The target is the double-stranded RNA-binding (DRBM) domain of ribonuclease 3 from Spiroplasma citri, and the binder is a nanobody (VHH).

Target sequence: DYKTELQEFLQAGDARTLEYKLIKESQPLEGNRVLYTVVAEIGGIRYGEGCGYTHKEAEQLAARDALQKLAT

Starting nanobody: QVQLQESGGGLVQPGGSLRLSCAASGDTSSINVVGWYRQAPGHQRELVAVKILETVELYTESVKGRFTISRDNARKMVYLQMNSLKPEDTAVYYCNARSLRIRGGRPEIDNYWGQGTQVTVSS

Backbone model:
């Protein structure tokens, strides 16, 4: 669970300031699916971005992206 | 402060395997990222593998499926299992450990490196 991993990664500092914000919804795609784009912000700064067909999926991918960027 | 010491390098034929070890000493309680980097003569040091906490692993494309990073926190060890070795894997391999935290939205990084261990894959 990438969201949980990111929160634990931050626990020594800014965990309380971790927010996930929906920034885009696509037009309906094939099969009437909507693609959501979410960013992970820490202290108001964007660290990760993810896309998914549910808010939760997009948030998980945003957290994964944030972990990758912070760790490399 | 954290000190890192690699071992396990050597000469191996193409297709062979090696396991690199990295022993950490000092206060490792805040280390949340471990990794392996390599540098061949005339090239920049490049990422090989990184492990974030217990679960997230990232690998450079040329080693995916052949190399595996692992960490034993009880023994303060980081490992790189290297299978199906190729001449292009020849390099000095460096262990890396990081203590990364965010304060006020800004990253604070303590970054520790080992001295390197030579891996030579020769036909």
């Amino acid at each position: 669970d990438y969201k949980t991993e990111l929160q634990e990664f931050l626990q020594a500092g800014d965990a309380r300031t971790l927010e996930y914000k929906l920034i885009k919804e696509s037009q309906p795609l094939e099969g009437n699916r909507v693609l959501y784009t979410v960013v992970a912000e820490i202290g108001g700064i964007r660290y990760g971005e993810g896309c998914g067909y549910t808010h939760k999926e997009a948030e998980q991918l945003a957290a994964r992206d944030a972990l990758q960027k912070l760790a490399t | 402060q954290v000190q890192l010491q690699e071992s396990g390098g050597g000469l191996v034929q193409p297709g062979g395997s090696l396991r690199l070890s990295c022993a950490a000493s000092g206060d490792t309680s805040s280390i949340n990222v471990v990794g392996w980097y390599r540098q061949a003569p005339g090239h920049q040091r490049e990422l090989v593998a990184v492990k974030i906490l217990e679960t997230v692993e990232l690998y450079t494309e040329s080693v995916k499926g052949r190399f595996t990073i692992s960490r034993d926190n009880a023994r303060k060890m980081v490992y790189l299992q290297m299978n199906s070795l190729k001449p292009e894997d020849t390099a000095v391999y460096y262990c890396n450990a990081r203590s990364l935290r965010i304060r006020g939205g800004r990253p604070e990084i303590d970054n520790y490196w080992g001295q390197g261990t030579q891996v030579t894959v020769s036909s």

The site spans helical target residues, including E5, E8, F9, L10, R64, L67, L70 and A71, a loop around D14, and strand residues I42, I45 and Y47. Numbering is sequential along each chain and follows no antibody scheme.

All structures are computed, and each outcome comes from comparing predicted interfaces, with nothing measured. Every step edits the best nanobody so far, called the reference, and is judged against it.

## Step 1: I102V

With I102V in CDR3, the design ranks about the same as the start. Valine is one carbon smaller than isoleucine, but neither version can be placed on the target with confidence, so there are no contacts to compare. The start remains the reference.

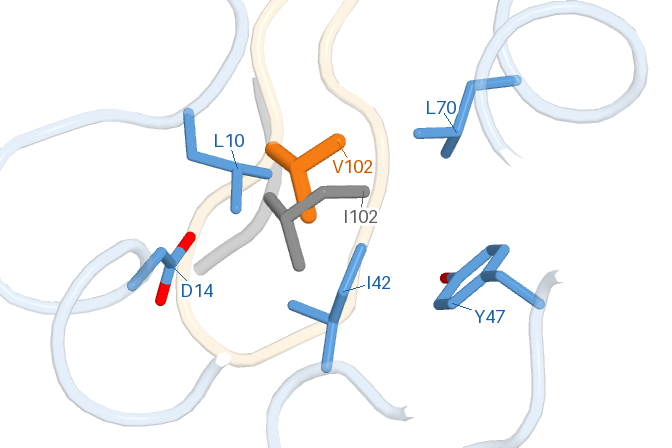
Binder edit I102V with target L10, D14, I42, Y47 and L70; in close-ups the old side chain is gray, the new one orange and target residues blue. Only one of the repeated predictions is pictured each time, with dashes for its possible hydrogen bonds; the text counts only contacts that most of the models share.

## Step 2: P107N

P107N, also in CDR3, leaves predicted binding unchanged. Replacing rigid proline with a more flexible, polar residue still yields no reliable binding position, and the edit is dropped.

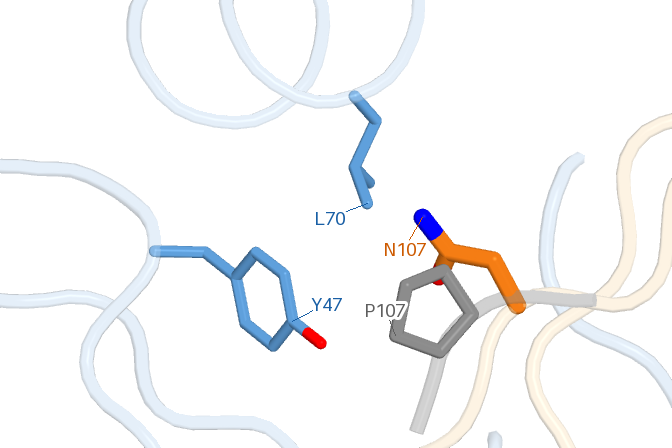
Binder edit P107N, shown with target Y47 and L70.

## Step 3: L100V and R106Y

Together, the CDR3 edits L100V and R106Y rank far better. The nanobody now settles into a defined position, with V100 against target F9 and Y106 against target I45. Both partners are hydrophobic, so a compact valine and an aromatic ring in place of a charged arginine are plausible fits. Their separate contributions are unknown, and both enter the reference.

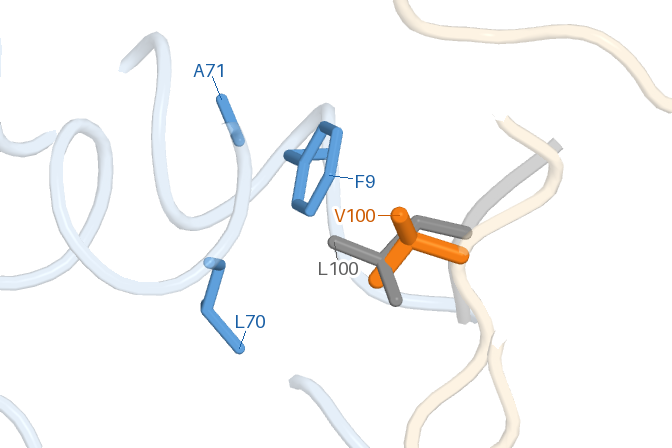
Binder edit L100V, shown with target F9, L70 and A71.

## Step 4: I102F

Predicted binding is reduced by I102F in CDR3. Isoleucine rests against target L10, D14 and L70. Phenylalanine keeps those, reaches target F9 and I42, and adds a backbone hydrogen bond to target Q11. The extra contacts do not explain the loss, though the ring may be too bulky to sit comfortably. I102 stays.

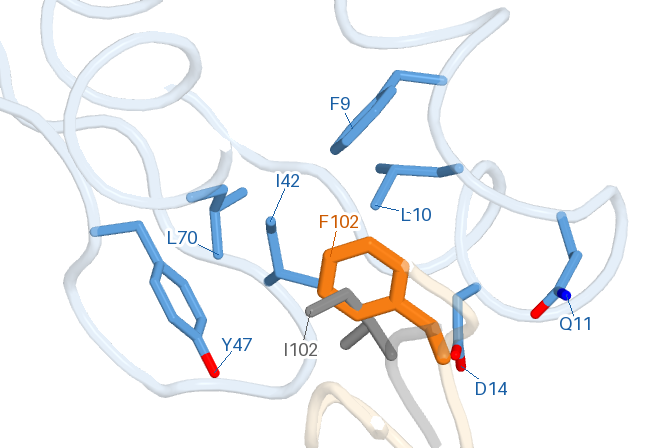
Binder edit I102F, shown with target F9, L10, Q11, D14, I42, Y47 and L70.

## Step 5: L53F and T55K

The CDR2 pair L53F and T55K ranks worse. Leucine lies against target E8 and F9, while phenylalanine retains only F9. Lysine trades threonine's hydrogen bond to target E5 for packing there and salt bridges with E5 and E8. That charge pairing looks favorable, but this step cannot separate the edits. Neither is kept.

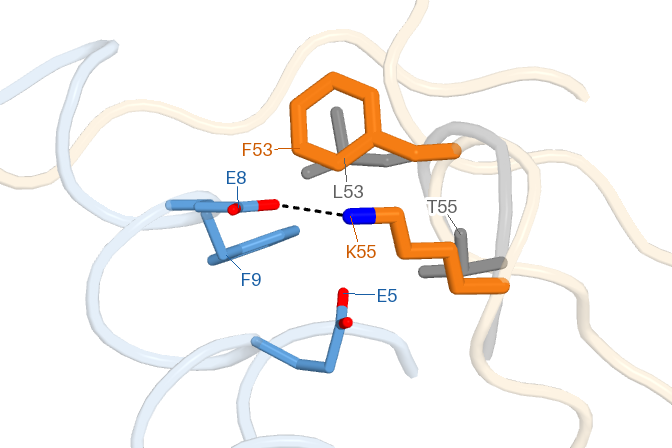
Binder edits L53F and T55K, shown with target E5, E8 and F9.

## Step 6: L58F

L58F in CDR2 improves predicted binding. Leucine reaches only target Q68, whereas phenylalanine spreads across R64, L67 and Q68 on the same helix. A flat ring probably covers L67 and the nonpolar stems of its neighbors more fully. Although binder R98 loses contact with target A71, F58 joins the reference.

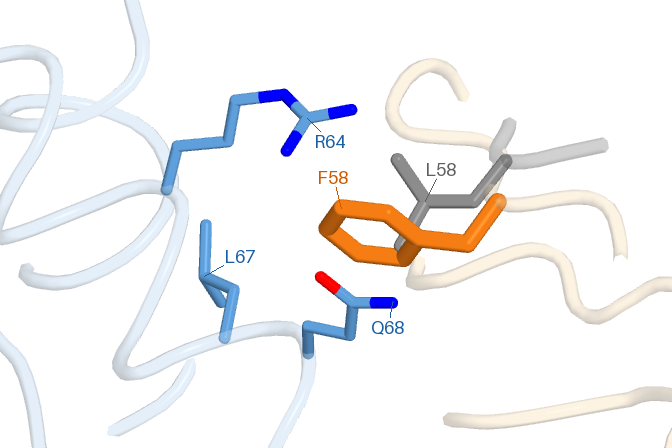
Binder edit L58F, shown with target R64, L67 and Q68.

## Step 7: I52L

The ranking holds about level with I52L in CDR2. Both isomers touch target F9, L67 and A71, suggesting that this hydrophobic patch tolerates either branching pattern. Binder V50 gains contact with target A71 to no evident benefit, and the reference keeps I52.

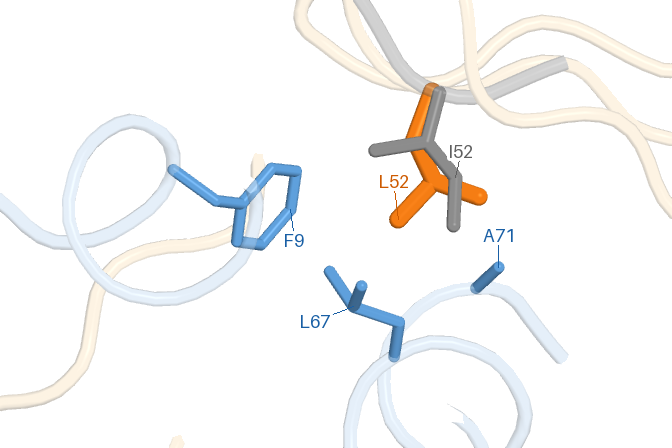
Binder edit I52L, shown with target F9, L67 and A71.

## Step 8: R101L, I102N and G105V

Combining R101L, I102N and G105V in CDR3 greatly reduces predicted binding. R101 has no stable partner, and leucine only grazes target Q11. N102 keeps target L10 and hydrogen bonds to the backbone of target F9, but gives up D14 and L70.

Glycine's backbone hydrogen bonds to target D14 and Y47 vanish with V105, and binder Y106 leaves target I45. A polar group at 102 or a branched one at 105 could each unseat the loop. The set is discarded.

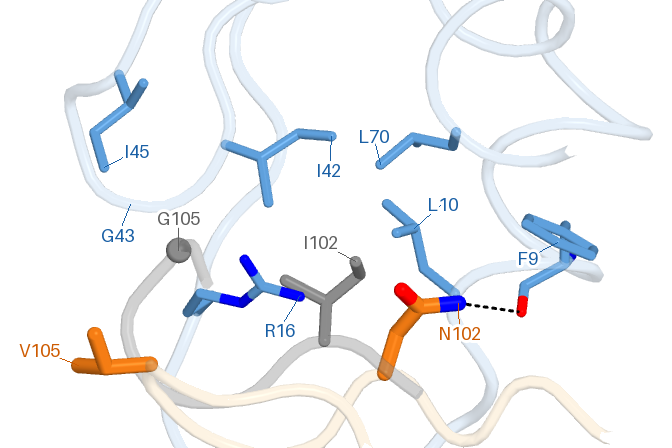
Binder edits I102N and G105V, shown with target F9, L10, R16, I42, G43, I45 and L70.

## Step 9: F58L and I102E

F58L in CDR2 with I102E in CDR3 ranks far worse. Restoring leucine surrenders target R64 and L67, undoing the gain of step 6. Glutamate abandons the packing against target L10, D14 and L70 for A12 and T17, with a backbone hydrogen bond to L10. Its charge probably suits neither the leucines nor the acidic D14.

Binder N32, V50 and R98 gain contacts, but V56 loses target E5, and G104 and G105 lose hydrogen bonds to target D14 and Y47, respectively. The reference stands.

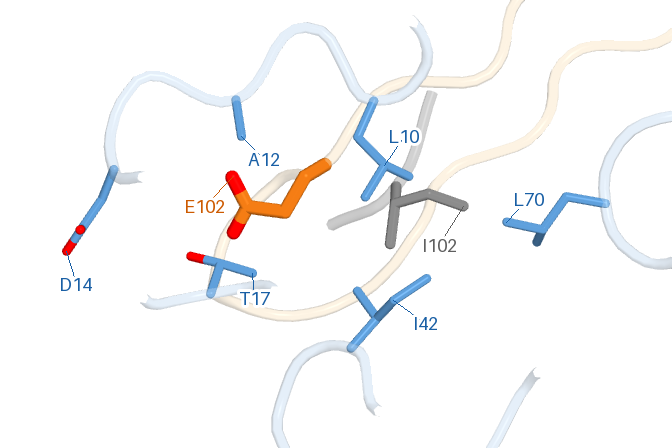
Binder edit I102E, shown with target L10, A12, D14, T17, I42 and L70.

## Step 10: T55K

On its own, T55K in CDR2 ranks better. Threonine's hydrogen bond to target E5 gives way to lysine lying along that residue. No salt bridge appears here, though a positive charge near an acidic patch may still help. K55 is carried forward, and the result points to L53F as the likely liability in step 5.

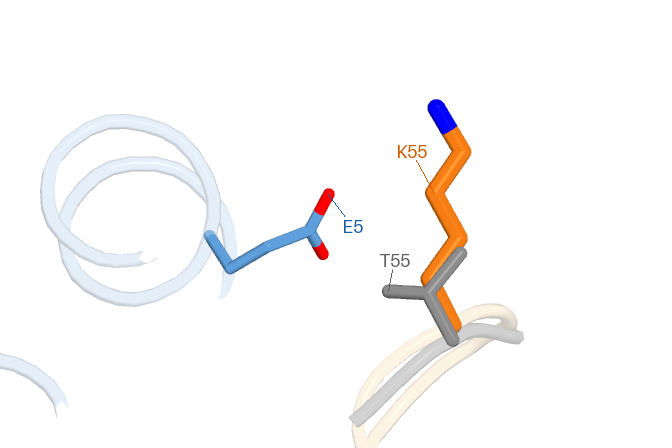
Binder edit T55K, shown with target E5.

## Step 11: L53K, G104L and Y106M

Predicted binding is reduced when L53K in CDR2 accompanies G104L and Y106M in CDR3. Lysine keeps target F9 but exchanges packing on target E8 for a hydrogen bond to its backbone. Glycine's faint contacts with target D14, G43 and I45 become a backbone hydrogen bond from L104 to D14.

Methionine only brushes target I45 and Y47, where tyrosine sits against I45. Looser packing at 53 or 106 may be the cost, and all three edits are dropped.

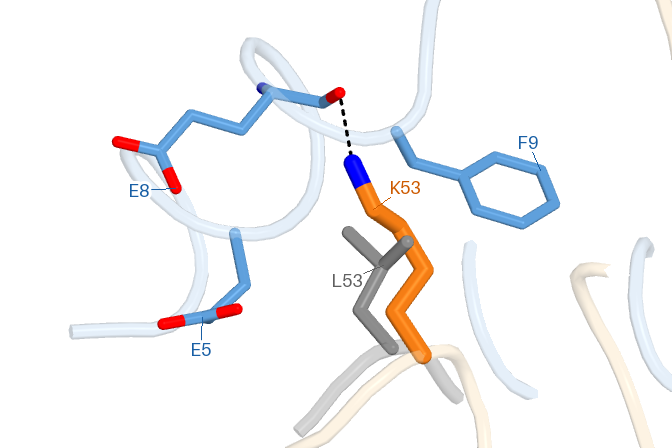
Binder edit L53K, shown with target E5, E8 and F9.

## Step 12: I102V

Repeated on the current reference, I102V leaves predicted binding essentially unchanged. Isoleucine contacts target L10, I42 and L70 and pairs its backbone with target D14, while valine retains just L10. The lost contacts carry no evident penalty, so an aliphatic group against L10 may be enough. I102 is retained.

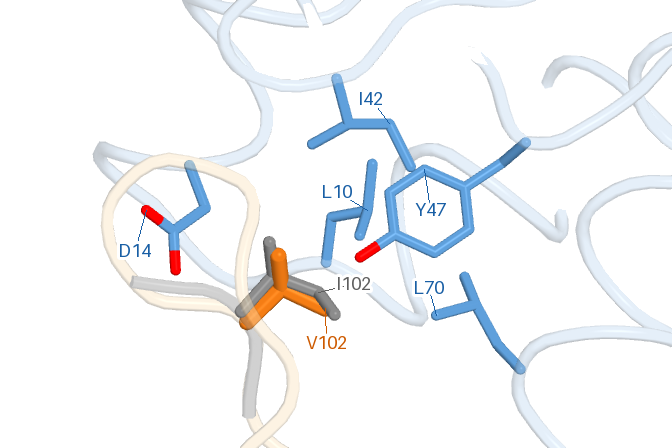
Binder edit I102V, shown with target L10, D14, I42, Y47 and L70.

## Step 13: K55H

K55H in CDR2 ranks on a par with the reference. Histidine lies against target E5 as lysine does and adds a hydrogen bond to it. Since histidine is mostly neutral, contact along E5 may matter more than a full positive charge. K55 stays.

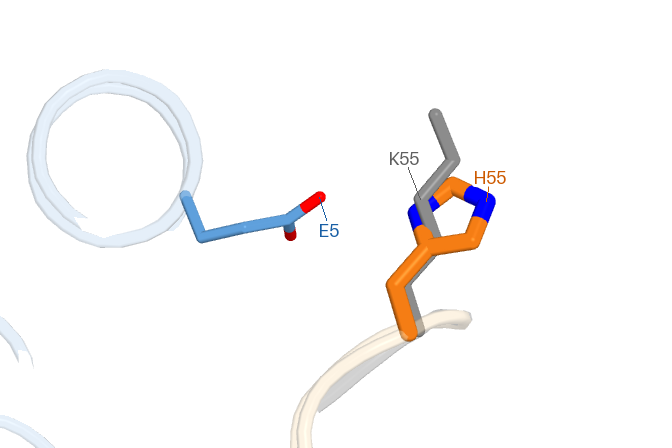
Binder edit K55H, shown with target E5.

## Step 14: L53W, I102R and Y106I

The design ranks far worse with L53W in CDR2 plus I102R and Y106I in CDR3. Tryptophan loses target E8 and F9, isoleucine at 106 loses target I45, and neither finds a lasting replacement. Arginine leaves target L10, I42 and L70, forming a salt bridge with D14 and a hydrogen bond to Y47.

Binder K55 gains salt bridges to target E5 and E8, and V50 reaches target T72, but N32 loses target F9 and G105 its bond to Y47. The new charge pairs apparently cannot offset so much lost packing, and the reference stands.

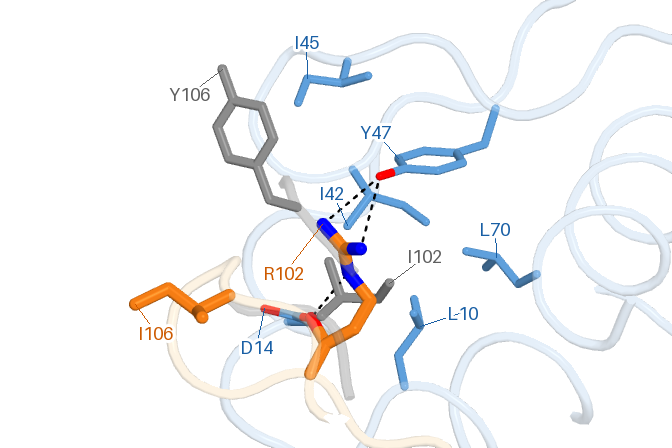
Binder edits I102R and Y106I, shown with target L10, D14, I42, I45, Y47 and L70.

## Step 15: V56D

V56D in CDR2 sharply reduces predicted binding. Valine nestles among target Y2, E5 and L67. Aspartate loses L67 and brings its negative charge close to E5, so repulsion and lost hydrophobic contact are the likely causes. A new contact between binder V50 and target T72 does not rescue it, and V56 remains.

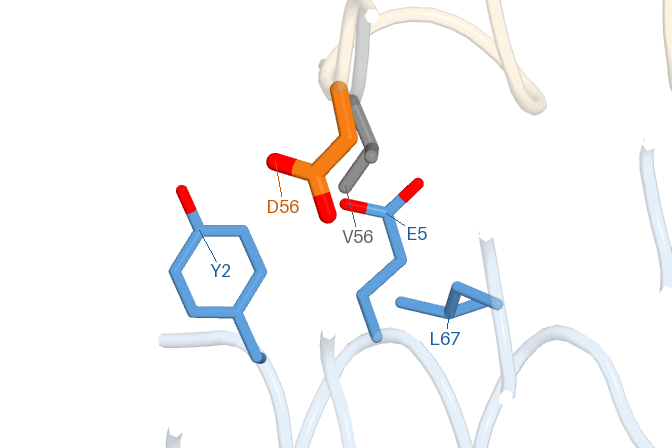
Binder edit V56D, shown with target Y2, E5 and L67.

## Step 16: F58Y and R103H

Pairing F58Y in CDR2 with R103H in CDR3 ranks worse. Tyrosine keeps target R64 and Q68 and hydrogen bonds to the R64 backbone, but loses L67. R103 has no steady partner, and histidine just skims target D14. The hydroxyl may draw the ring away from L67, though H103 could also contribute. Both are discarded.

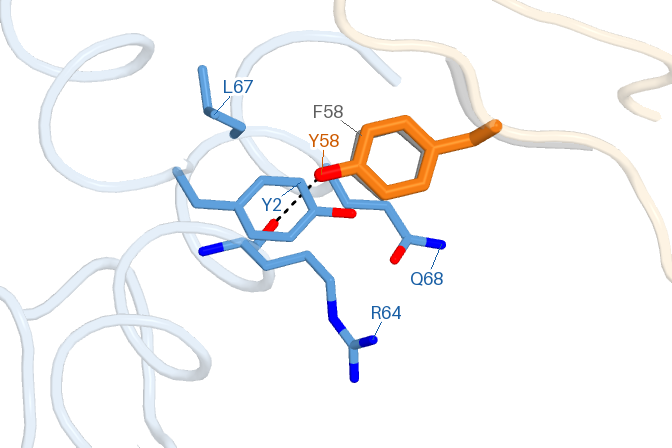
Binder edit F58Y, shown with target Y2, R64, L67 and Q68.

## Step 17: I52V, R98K and G105S

Predicted binding is improved by I52V in CDR2 together with R98K and G105S in CDR3. Valine keeps target F9 while releasing L67 and A71. At 98, arginine's contact with target T72 gives way to lysine resting on A71 and hydrogen bonding to its backbone.

Serine preserves glycine's backbone bond to target Y47, adds hydrogen bonds to the backbone of target I42 and G43, and touches I45. Binder I102 also gains packing and a backbone bond with target A15, and G104 pairs with the D14 backbone. A better anchored CDR3 may explain the gain, but no edit is isolated. All three enter the reference.

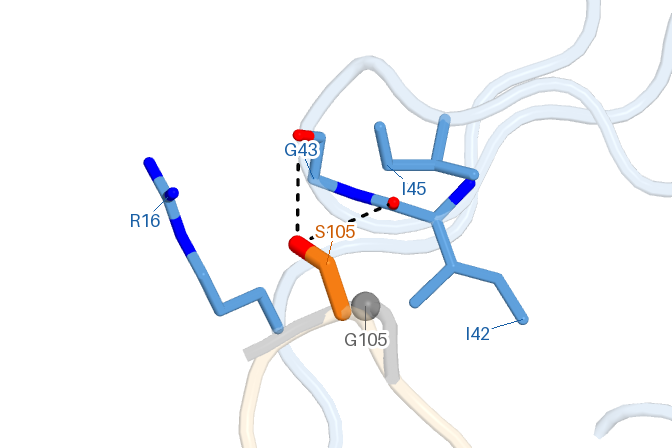
Binder edit G105S, shown with target R16, I42, G43 and I45.

## Step 18: N32E

N32E in CDR1 ranks far worse. Asparagine sits against target F9, whereas with glutamate the nanobody can no longer be placed reliably. A longer, negative side chain is probably unwelcome beside that ring and the nearby acidic residues. N32 is kept.

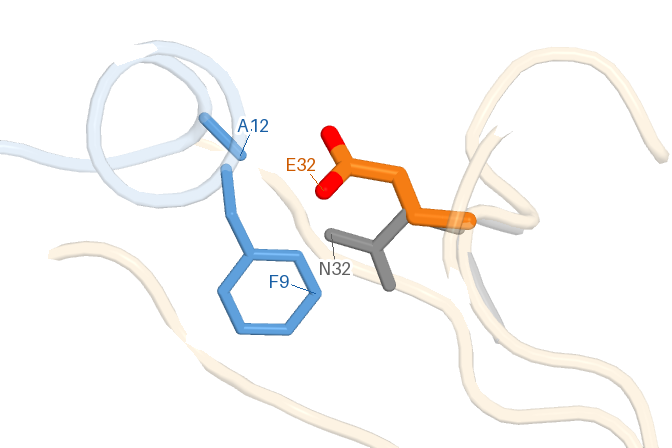
Binder edit N32E, with the variant laid onto the earlier design's pose, shown with target F9 and A12.

## Step 19: P107W

With P107W in CDR3, predicted binding is reduced. Tryptophan keeps proline's contact with target Y47 and extends to L70. However, binder L47 in the framework loses target T72, K98 loses its packing on A71, and R101 loses A12. The large ring may shift the nanobody at these contacts' expense. P107 stays.

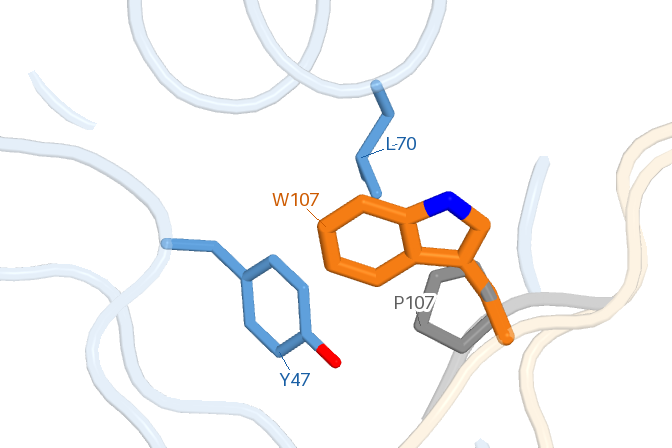
Binder edit P107W, shown with target Y47 and L70.

## What the predictions favor

The best design comes from step 17 and carries I52V, T55K, L58F, R98K, L100V, G105S and R106Y. It ranks far better than the start and has a confidently predicted interface.

Final nanobody: QVQLQESGGGLVQPGGSLRLSCAASGDTSSINVVGWYRQAPGHQRELVAVKVLEKVEFYTESVKGRFTISRDNARKMVYLQMNSLKPEDTAVYYCNAKSVRIRGSYPEIDNYWGQGTQVTVSS

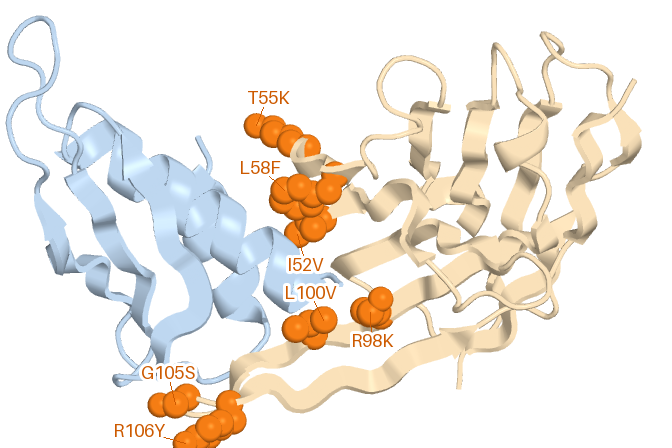
The final complex, with the target pale blue, the binder pale orange and side chains that differ from the start as orange spheres.

The predictions favor surrounding target F9 with small or medium, uncharged side chains, here binder N32, V33, V52, L53 and V100. In CDR2, they favor lysine or histidine at 55 against target E5, valine at 56 between target Y2, E5 and L67, and phenylalanine at 58 across target R64, L67 and Q68.

In CDR3, position 102 suits isoleucine or valine against target L10, and 107 suits proline against target Y47. Backbone bonds from binder I102 and G104 hold the target's D14 loop. Lysine at 98 beside target A71, a small serine at 105 bonding to the target backbone, and tyrosine at 106 on target I45 are supported only as parts of combinations.

The clearest things to avoid are negative charge at binder positions 32 and 56 and bulky rings at 102 and 107. Polar or charged residues at 102 and replacements for L53 also fare poorly, though always alongside other edits. Extra contacts or salt bridges alone do not ensure better predicted binding, especially when existing hydrophobic packing is lost.